# A minibinder against a phosphate ABC transporter substrate-binding protein

We start with a 68-residue minibinder that lays two helices against a helical stretch of its target, the phosphate ABC transporter substrate-binding protein of Halioxenophilus aromaticivorans. None of these binders has been made or tested; structures and outcomes alike are computed.

Here is the target: MLLTRQRYKRPRSMRLALLLSLYAWPVLAHSEKLYVIVNPTSGVEQLSKNEVVNIYMGRDQTLTRQLTALPIDINAEFPEKGLFYQRLINRDIAEVNSYWVRVMFSGNASPPREVDNYERVKSLIRNNQSTIAYVPEAVLNQLTPEDCKVVYVLNP

And here is the starting design: DDDDDDDDDDEEERRKREFKKIVAQFKSFYRRTPDPDLRKKLLKLFKSEAQKKFGDLDGFDFDDLNLQ

Co-folded model of the target and the binder:
């Protein structure tokens, strides 16, 4: 019995640790917070998780009683899109895409507007009261409080 | 009589316009999906849903979706 515990520390466990370290790369990408932001003039100060879900999945088409919601997706080549939907609704991009294909035939909602880069996200947030977007901290740091308001935070 | 035909024709044209809008939405979605395997799955799903809702329309051709 005690001999099996000593074999637990064999040098080949370093190979398993290296493989786990390589597979831990996606986990390190998942350590990044995502910040849900709106234009500060929208009047929205904070949103619950359920409110963000309802806007992004087309169940609620308003940002406020007076403003239509314009949800923005970053291009799916950026890792933040996958991270956002995984943390928000526990679904991957393929599942989200399948949801929207089905919703297209119901006729009552449209998918979020997809933009190609974060410069476009920043421009929309600065210039349109109706926009809601998600950004990593590095992009948030390029914005001032006069540019955007953080209304929800997705933690890892 | 003659008035009945106008209502049925309007409904069919309305459904054809609806389908054209759905195709336009899907084309945008499809073009933004770079993974070839995911694109094939999306197209298969789209055809299945379109058949369920619009499969009764005459002149409807799912294979004519040239998604460049």
């Amino acid at each position: 019995m005690l001999l099996t515990r000593q074999r637990y520390k064999r040098p080949r466990s370093m190979r398993l640790a290296l493989l786990l370290s390589l597979y831990a790369w996606p986990v390190l990408a998942h350590s990044e917070k995502l910040y849900v932001i709106v234009n500060p003039t929208s009047g929205v100060e904070q949103l619950s998780k359920n409110e963000v879900v309802n806007i992004y999945m087309g169940r609620d088409q308003t940002l406020t009683r007076q403003l239509t919601a314009l949800p923005i997706d970053i291009n799916a080549e950026f890792p933040e899109k996958g991270l956002f939907y995984q943390r928000l609704i526990n679904r991957d991009i393929a599942e989200v895409n399948s949801y929207w294909v089905r919703v297209m035939f119901s006729g009552n909602a449209s998918p979020p507007r997809e933009v190609d880069n974060y410069e476009r996200v920043k421009s929309l947030i600065r210039n349109n009261q109706s926009t809601i977007a998600y950004v990593p901290e590095a992009v948030l740091n390029q914005l001032t409080p006069e540019d955007c308001k953080v209304v929800y935070v997705l933690n890892p | 009589d003659d008035d009945d035909d106008d209502d049925d024709d309007d409904e069919e044209e309305r459904r054809k316009r609806e389908f054209k809008k759905i195709v336009a939405q899907f084309k945008s979605f499809y073009r933004r999906t770079p993974d070839p395997d995911l694109r094939k799955k999306l197209l298969k799903l789209f055809k299945s849903e379109a058949q369920k809702k619009f499969g009764d329309l005459d002149g409807f051709d799912f294979d004519d979706l040239n998604l460049q």

From the binder's first helix, Ile22, Gln25, Phe26 and Phe29 cover a largely hydrophobic patch around target Trp100, Val101, Met104 and Phe105. Its second helix runs from target Ala94 to Phe105. We compare each candidate with the working design, the best so far.

## The flanks of both helices

We begin with Arg32Tyr and Glu49Val, at binder positions touching target Glu114 and Phe105, respectively. The prediction is a likely poorer binder than the starting design. Tyr32 hydrogen-bonds to target Asp116, and Val49 still meets Phe105. Losing a positive charge beside acidic residues may hurt, but we cannot separate the substitutions.

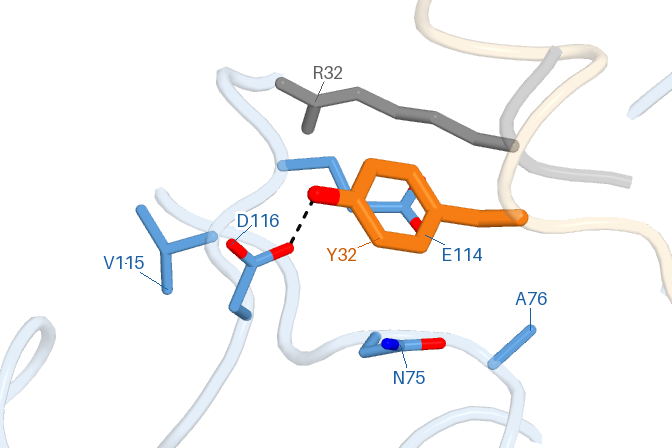
Arg32Tyr near target Asn75, Glu114 and Asp116, with the old side chain gray, the new one orange and target residues blue. Here and below, any dashes link polar atoms that lie close in one sampled model; the text counts only contacts that most of the models share.

Next, Gln25Trp and Arg32His replace side chains resting on target Met104 and Glu114. Predicted association is disfavored relative to the working design. Trp25 extends to target Trp100 and Pro111, while His32 leaves Glu114 and only grazes Asn75 and Ala76. The missing arginine is again a suspect.

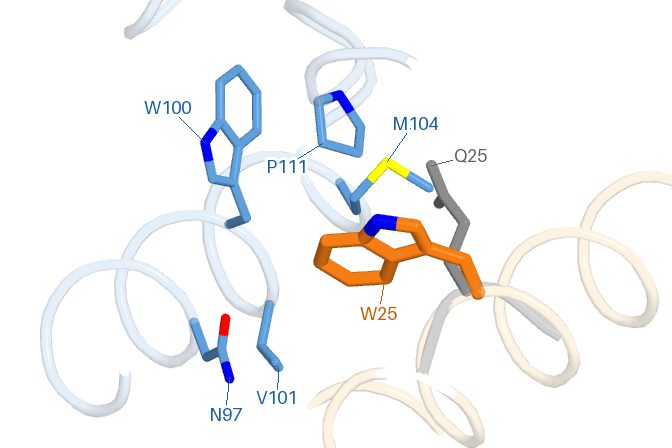
Gln25Trp near target Trp100, Met104 and Pro111, with the old binder overlaid on the new pose.

Lys40Arg changes a second-helix residue with no lasting target contact. In the model, it probably leaves recognition intact. Arginine keeps the charge and finds no partner either, so we stay with lysine.

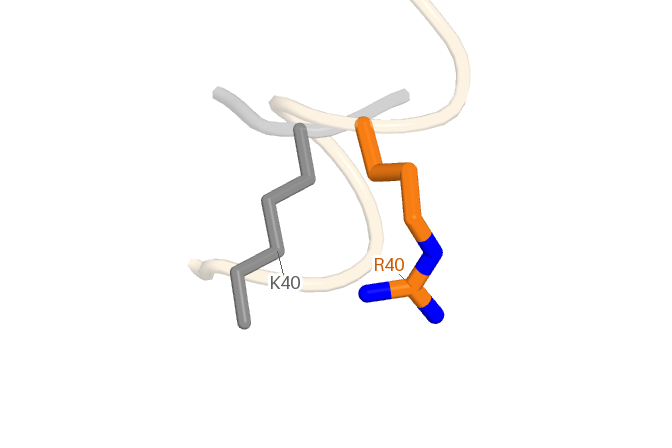
Lys40Arg, with no target residue close enough to draw.

Now consider Lys53Phe, where the lysine lies against target Phe105 and hydrogen-bonds to its backbone. Predicted affinity goes down. The new ring touches Phe105 without that bond, and binder Phe26, Phe29 and Phe54 lose contacts, suggesting that its bulk disturbs the wider fit.

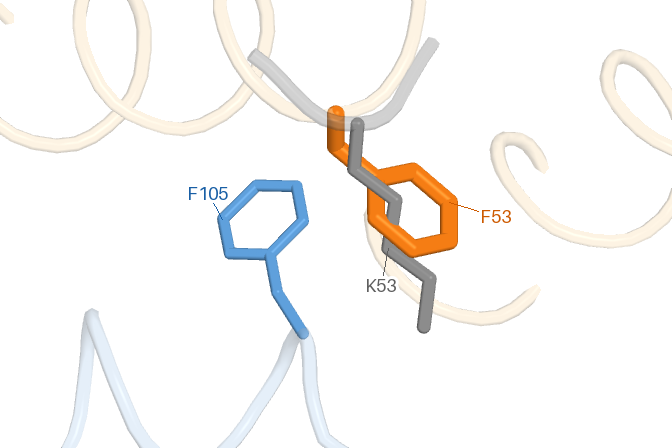
Lys53Phe beside target Phe105.

Gln25Met returns us to the glutamine over target Met104. This variant may well bind as tightly as the working design, the model suggests. Methionine also reaches target Pro111, apparently to little benefit, and glutamine stays.

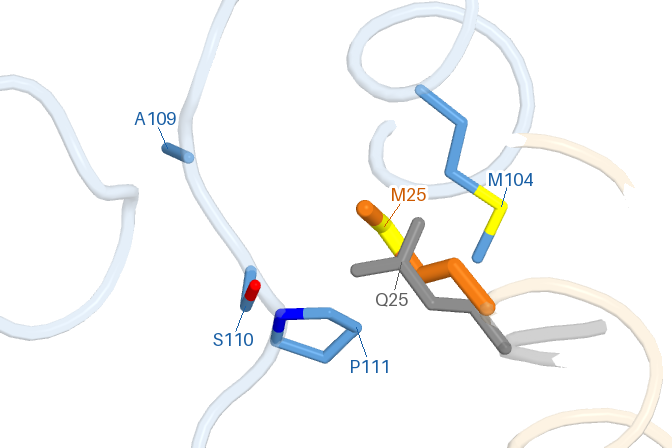
Gln25Met near target Met104, Ser110 and Pro111.

Phe46Trp enlarges a second-helix ring seated on target Val101 and Phe105. It appears to compromise predicted binding. Tryptophan has the same partners, so the contacts offer no explanation; perhaps the space suits a smaller ring.

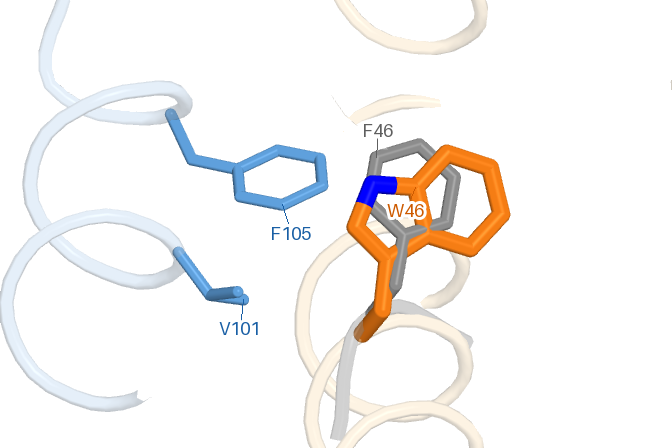
Phe46Trp against target Val101 and Phe105.

## Around target Asn97 and Ser98

Thr33Ile alters a residue in the binder's connecting loop that just brushes target Asn97. We get a likely better binder in the prediction, and it becomes the working design. Isoleucine also only brushes Asn97, but binder Phe26 now reaches target Met104. The more hydrophobic side chain may help indirectly, by settling the first helix.

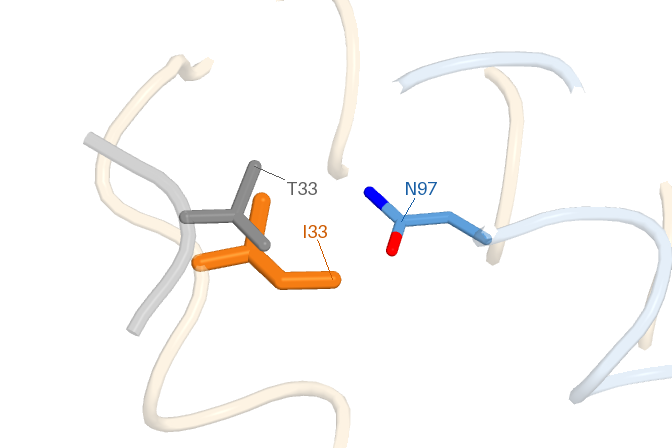
Thr33Ile beside target Asn97.

Lys41His replaces a second-helix lysine without a steady partner on the target. Computed association is favored over the working design, so we carry it forward. His41 hydrogen-bonds to target Ser98 and binder Leu42 gains Val101, although a salt bridge from binder Glu49 to target Arg102 is lost. The shorter, stiffer histidine plausibly holds a polar group where serine can use it.

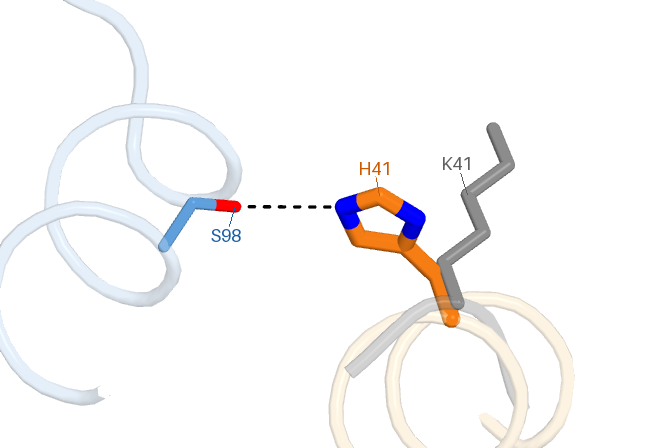
Lys41His beside target Ser98.

## Around target Met104 and Phe105

Lys53Asn revisits the lysine bonded to the backbone of target Phe105. Modelled recognition is probably unchanged, and we keep lysine. Asparagine loses the bond but still touches Phe105, as binder Phe19 now does. The bond therefore looks dispensable, which supports bulk as the trouble with phenylalanine here.

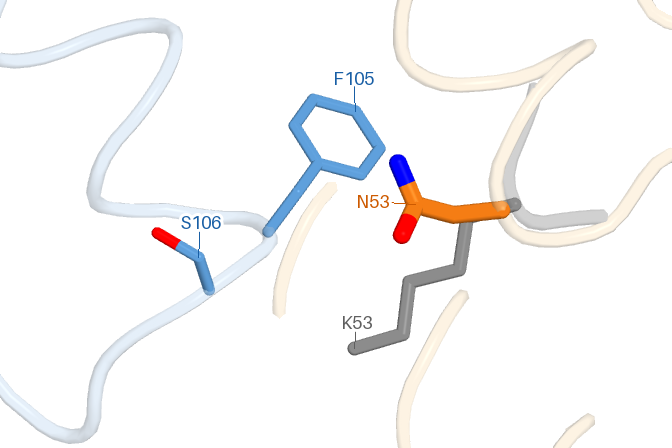
Lys53Asn near target Phe105 and Ser106.

Phe19Ile comes together with Gln25Leu. Binder Phe19 has no persistent target contact, while Gln25 touches target Met104 and by now hydrogen-bonds to Ser110. Predicted affinity holds steady, and neither substitution is kept. Ile19 skims target Phe105, and Leu25 retains both neighbors without the bond, so packing may be enough there.

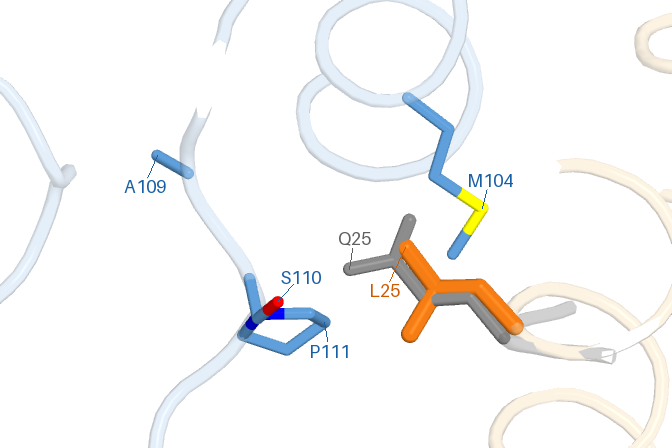
Gln25Leu near target Met104 and Ser110.

Ile22Leu moves a branch in a side chain lying across target Met104 and Phe105. On its own, this candidate may well bind less tightly than the working design, according to the model. Leucine keeps both partners, but binder Gln25 loses its bond to target Ser110, perhaps a sign of altered local fit.

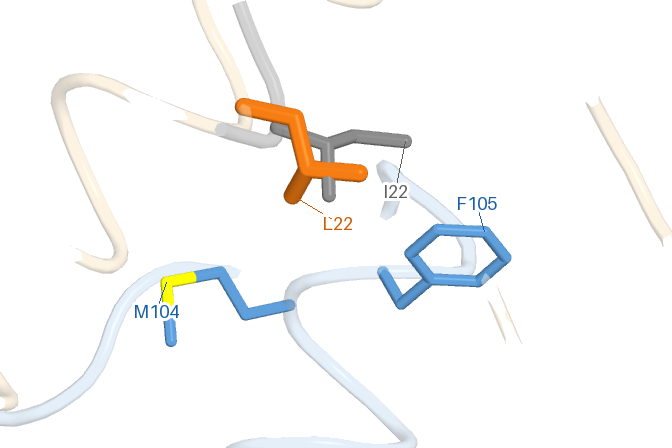
Ile22Leu against target Met104 and Phe105.

Glu49Ser shortens a second-helix residue leaning on target Phe105. It appears to compromise predicted binding severely. Serine still touches that ring, so the contacts leave the size of the loss unexplained. Glutamate's length, helix preference or charge near target Arg102 could matter.

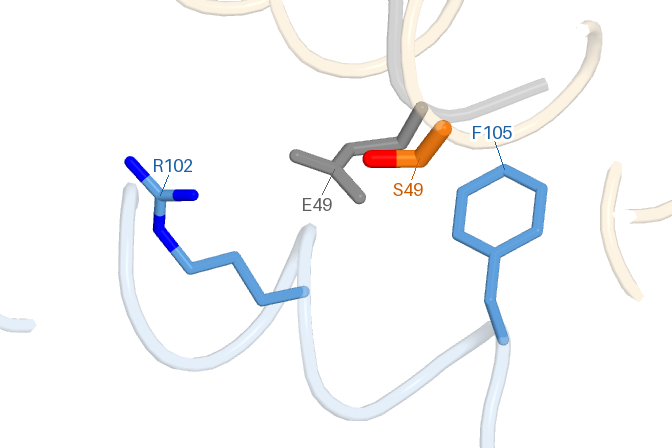
Glu49Ser near target Arg102 and Phe105.

Gln25Asn trims one carbon from the side chain that meets target Met104 and bonds to Ser110. The model gives us a likely poorer binder. Asparagine scarcely reaches either, and binder Arg32 loses a salt bridge to target Glu114. Since methionine and leucine are tolerated, packing surface seems more important here than the amide.

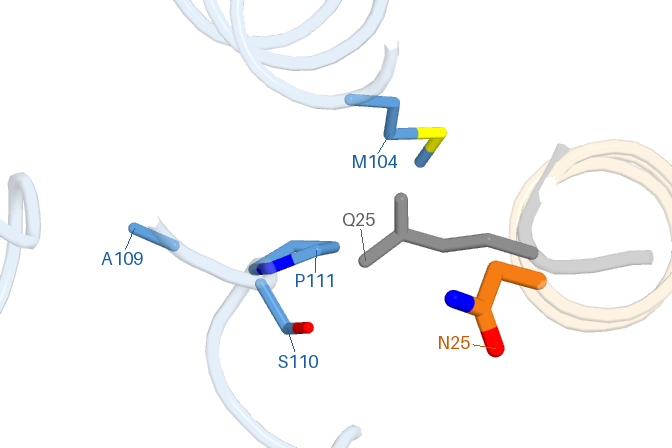
Gln25Asn near target Met104 and Ser110.

## The middle of the second helix

Leu45Tyr replaces a leucine nestled against target Ser98, Val101 and Arg102. Modelled association is disfavored relative to the working design. Tyrosine keeps those partners, but binder His41 loses its bond to Ser98, and binder Pro34 meets target Ala76 and Glu77. The larger ring may shift the binder.

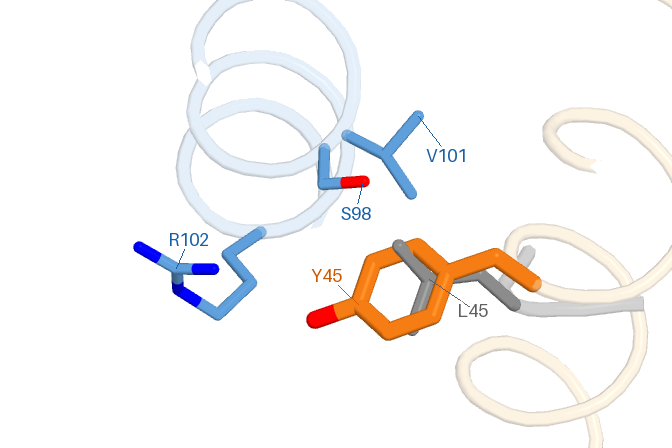
Leu45Tyr against target Ser98, Val101 and Arg102.

Leu42Ile with Leu45Glu changes that same leucine and its neighbor, which covers target Asn97, Ser98 and Val101. In the model, the pair probably impairs recognition. Glu45 bonds to Ser98 but gives up Val101 and Arg102, while Ile42 loses its contact with Ser98 and His41 its bond. Reduced hydrophobic cover is a plausible cause, though either substitution could contribute.

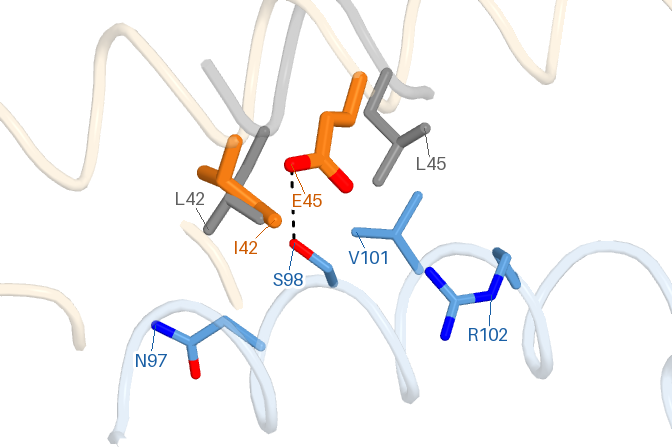
Leu42Ile and Leu45Glu near target Asn97, Ser98, Val101 and Arg102.

## The first helix and connecting loop

Phe19Asn puts a small polar group in place of a ring with no steady hold on the target. Predicted affinity goes down sharply. Asn19 has no partner on the target either. Binder Ile22 loses target Met104 and His41 its bond to Ser98, although Glu49 regains its salt bridge to target Arg102. Given the tolerance for isoleucine, a hydrophobic residue here may support the binder's own fold.

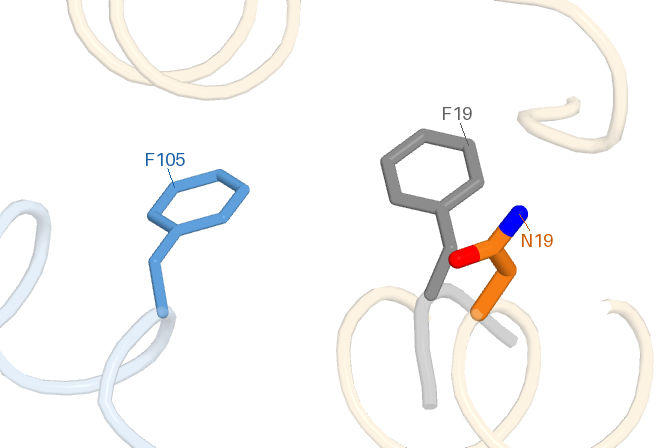
Phe19Asn near target Phe105.

Lys21Arg and Pro34Lys change a first-helix residue and a loop residue, neither in sustained contact with the target. Together they appear to boost predicted binding, and we keep both. Neither new side chain engages the target steadily, and binder Gln25 loses its bond to target Ser110. The contacts do not explain the gain, and neither substitution can claim it alone.

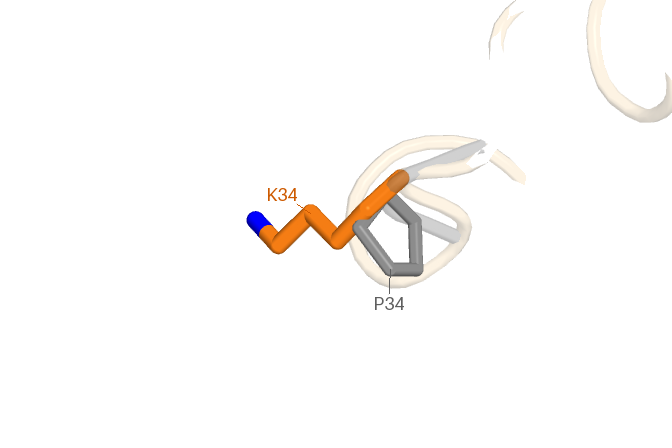
Pro34Lys, with no target residue close enough to draw.

## What the target wants at its interface

The best design overall carries Lys21Arg, Thr33Ile, Pro34Lys and Lys41His. It is predicted to bind far better than the start, with a confidently modelled interface.

Here is its sequence: DDDDDDDDDDEEERRKREFKRIVAQFKSFYRRIKDPDLRKHLLKLFKSEAQKKFGDLDGFDFDDLNLQ

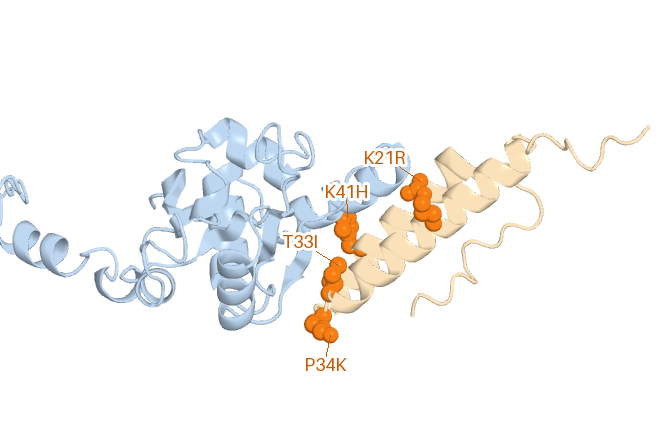
The final complex, with the target pale blue, the binder pale orange and side chains that differ from the start as orange spheres.

The predictions favor a close hydrophobic fit over target Val101, Met104 and Phe105, supplied by binder Ile22, Phe26, Phe29, Leu42, Leu45, Phe46 and Phe54. Around it, they favor binder His41 bonding to target Ser98, Glu49 beside Phe105, and probably Arg32, which ends up forming salt bridges with target Glu114 and Asp116.

Binder position 25 accepts glutamine, methionine or apparently leucine, and position 53 lysine or asparagine. Outside the main contacts, the predictions prefer a hydrophobic residue at 19, isoleucine at 33, and Arg21 paired with Lys34. They discourage larger aromatic side chains at 45, 46 and 53, leucine at 22, and short polar ones at 19, 25 and 49.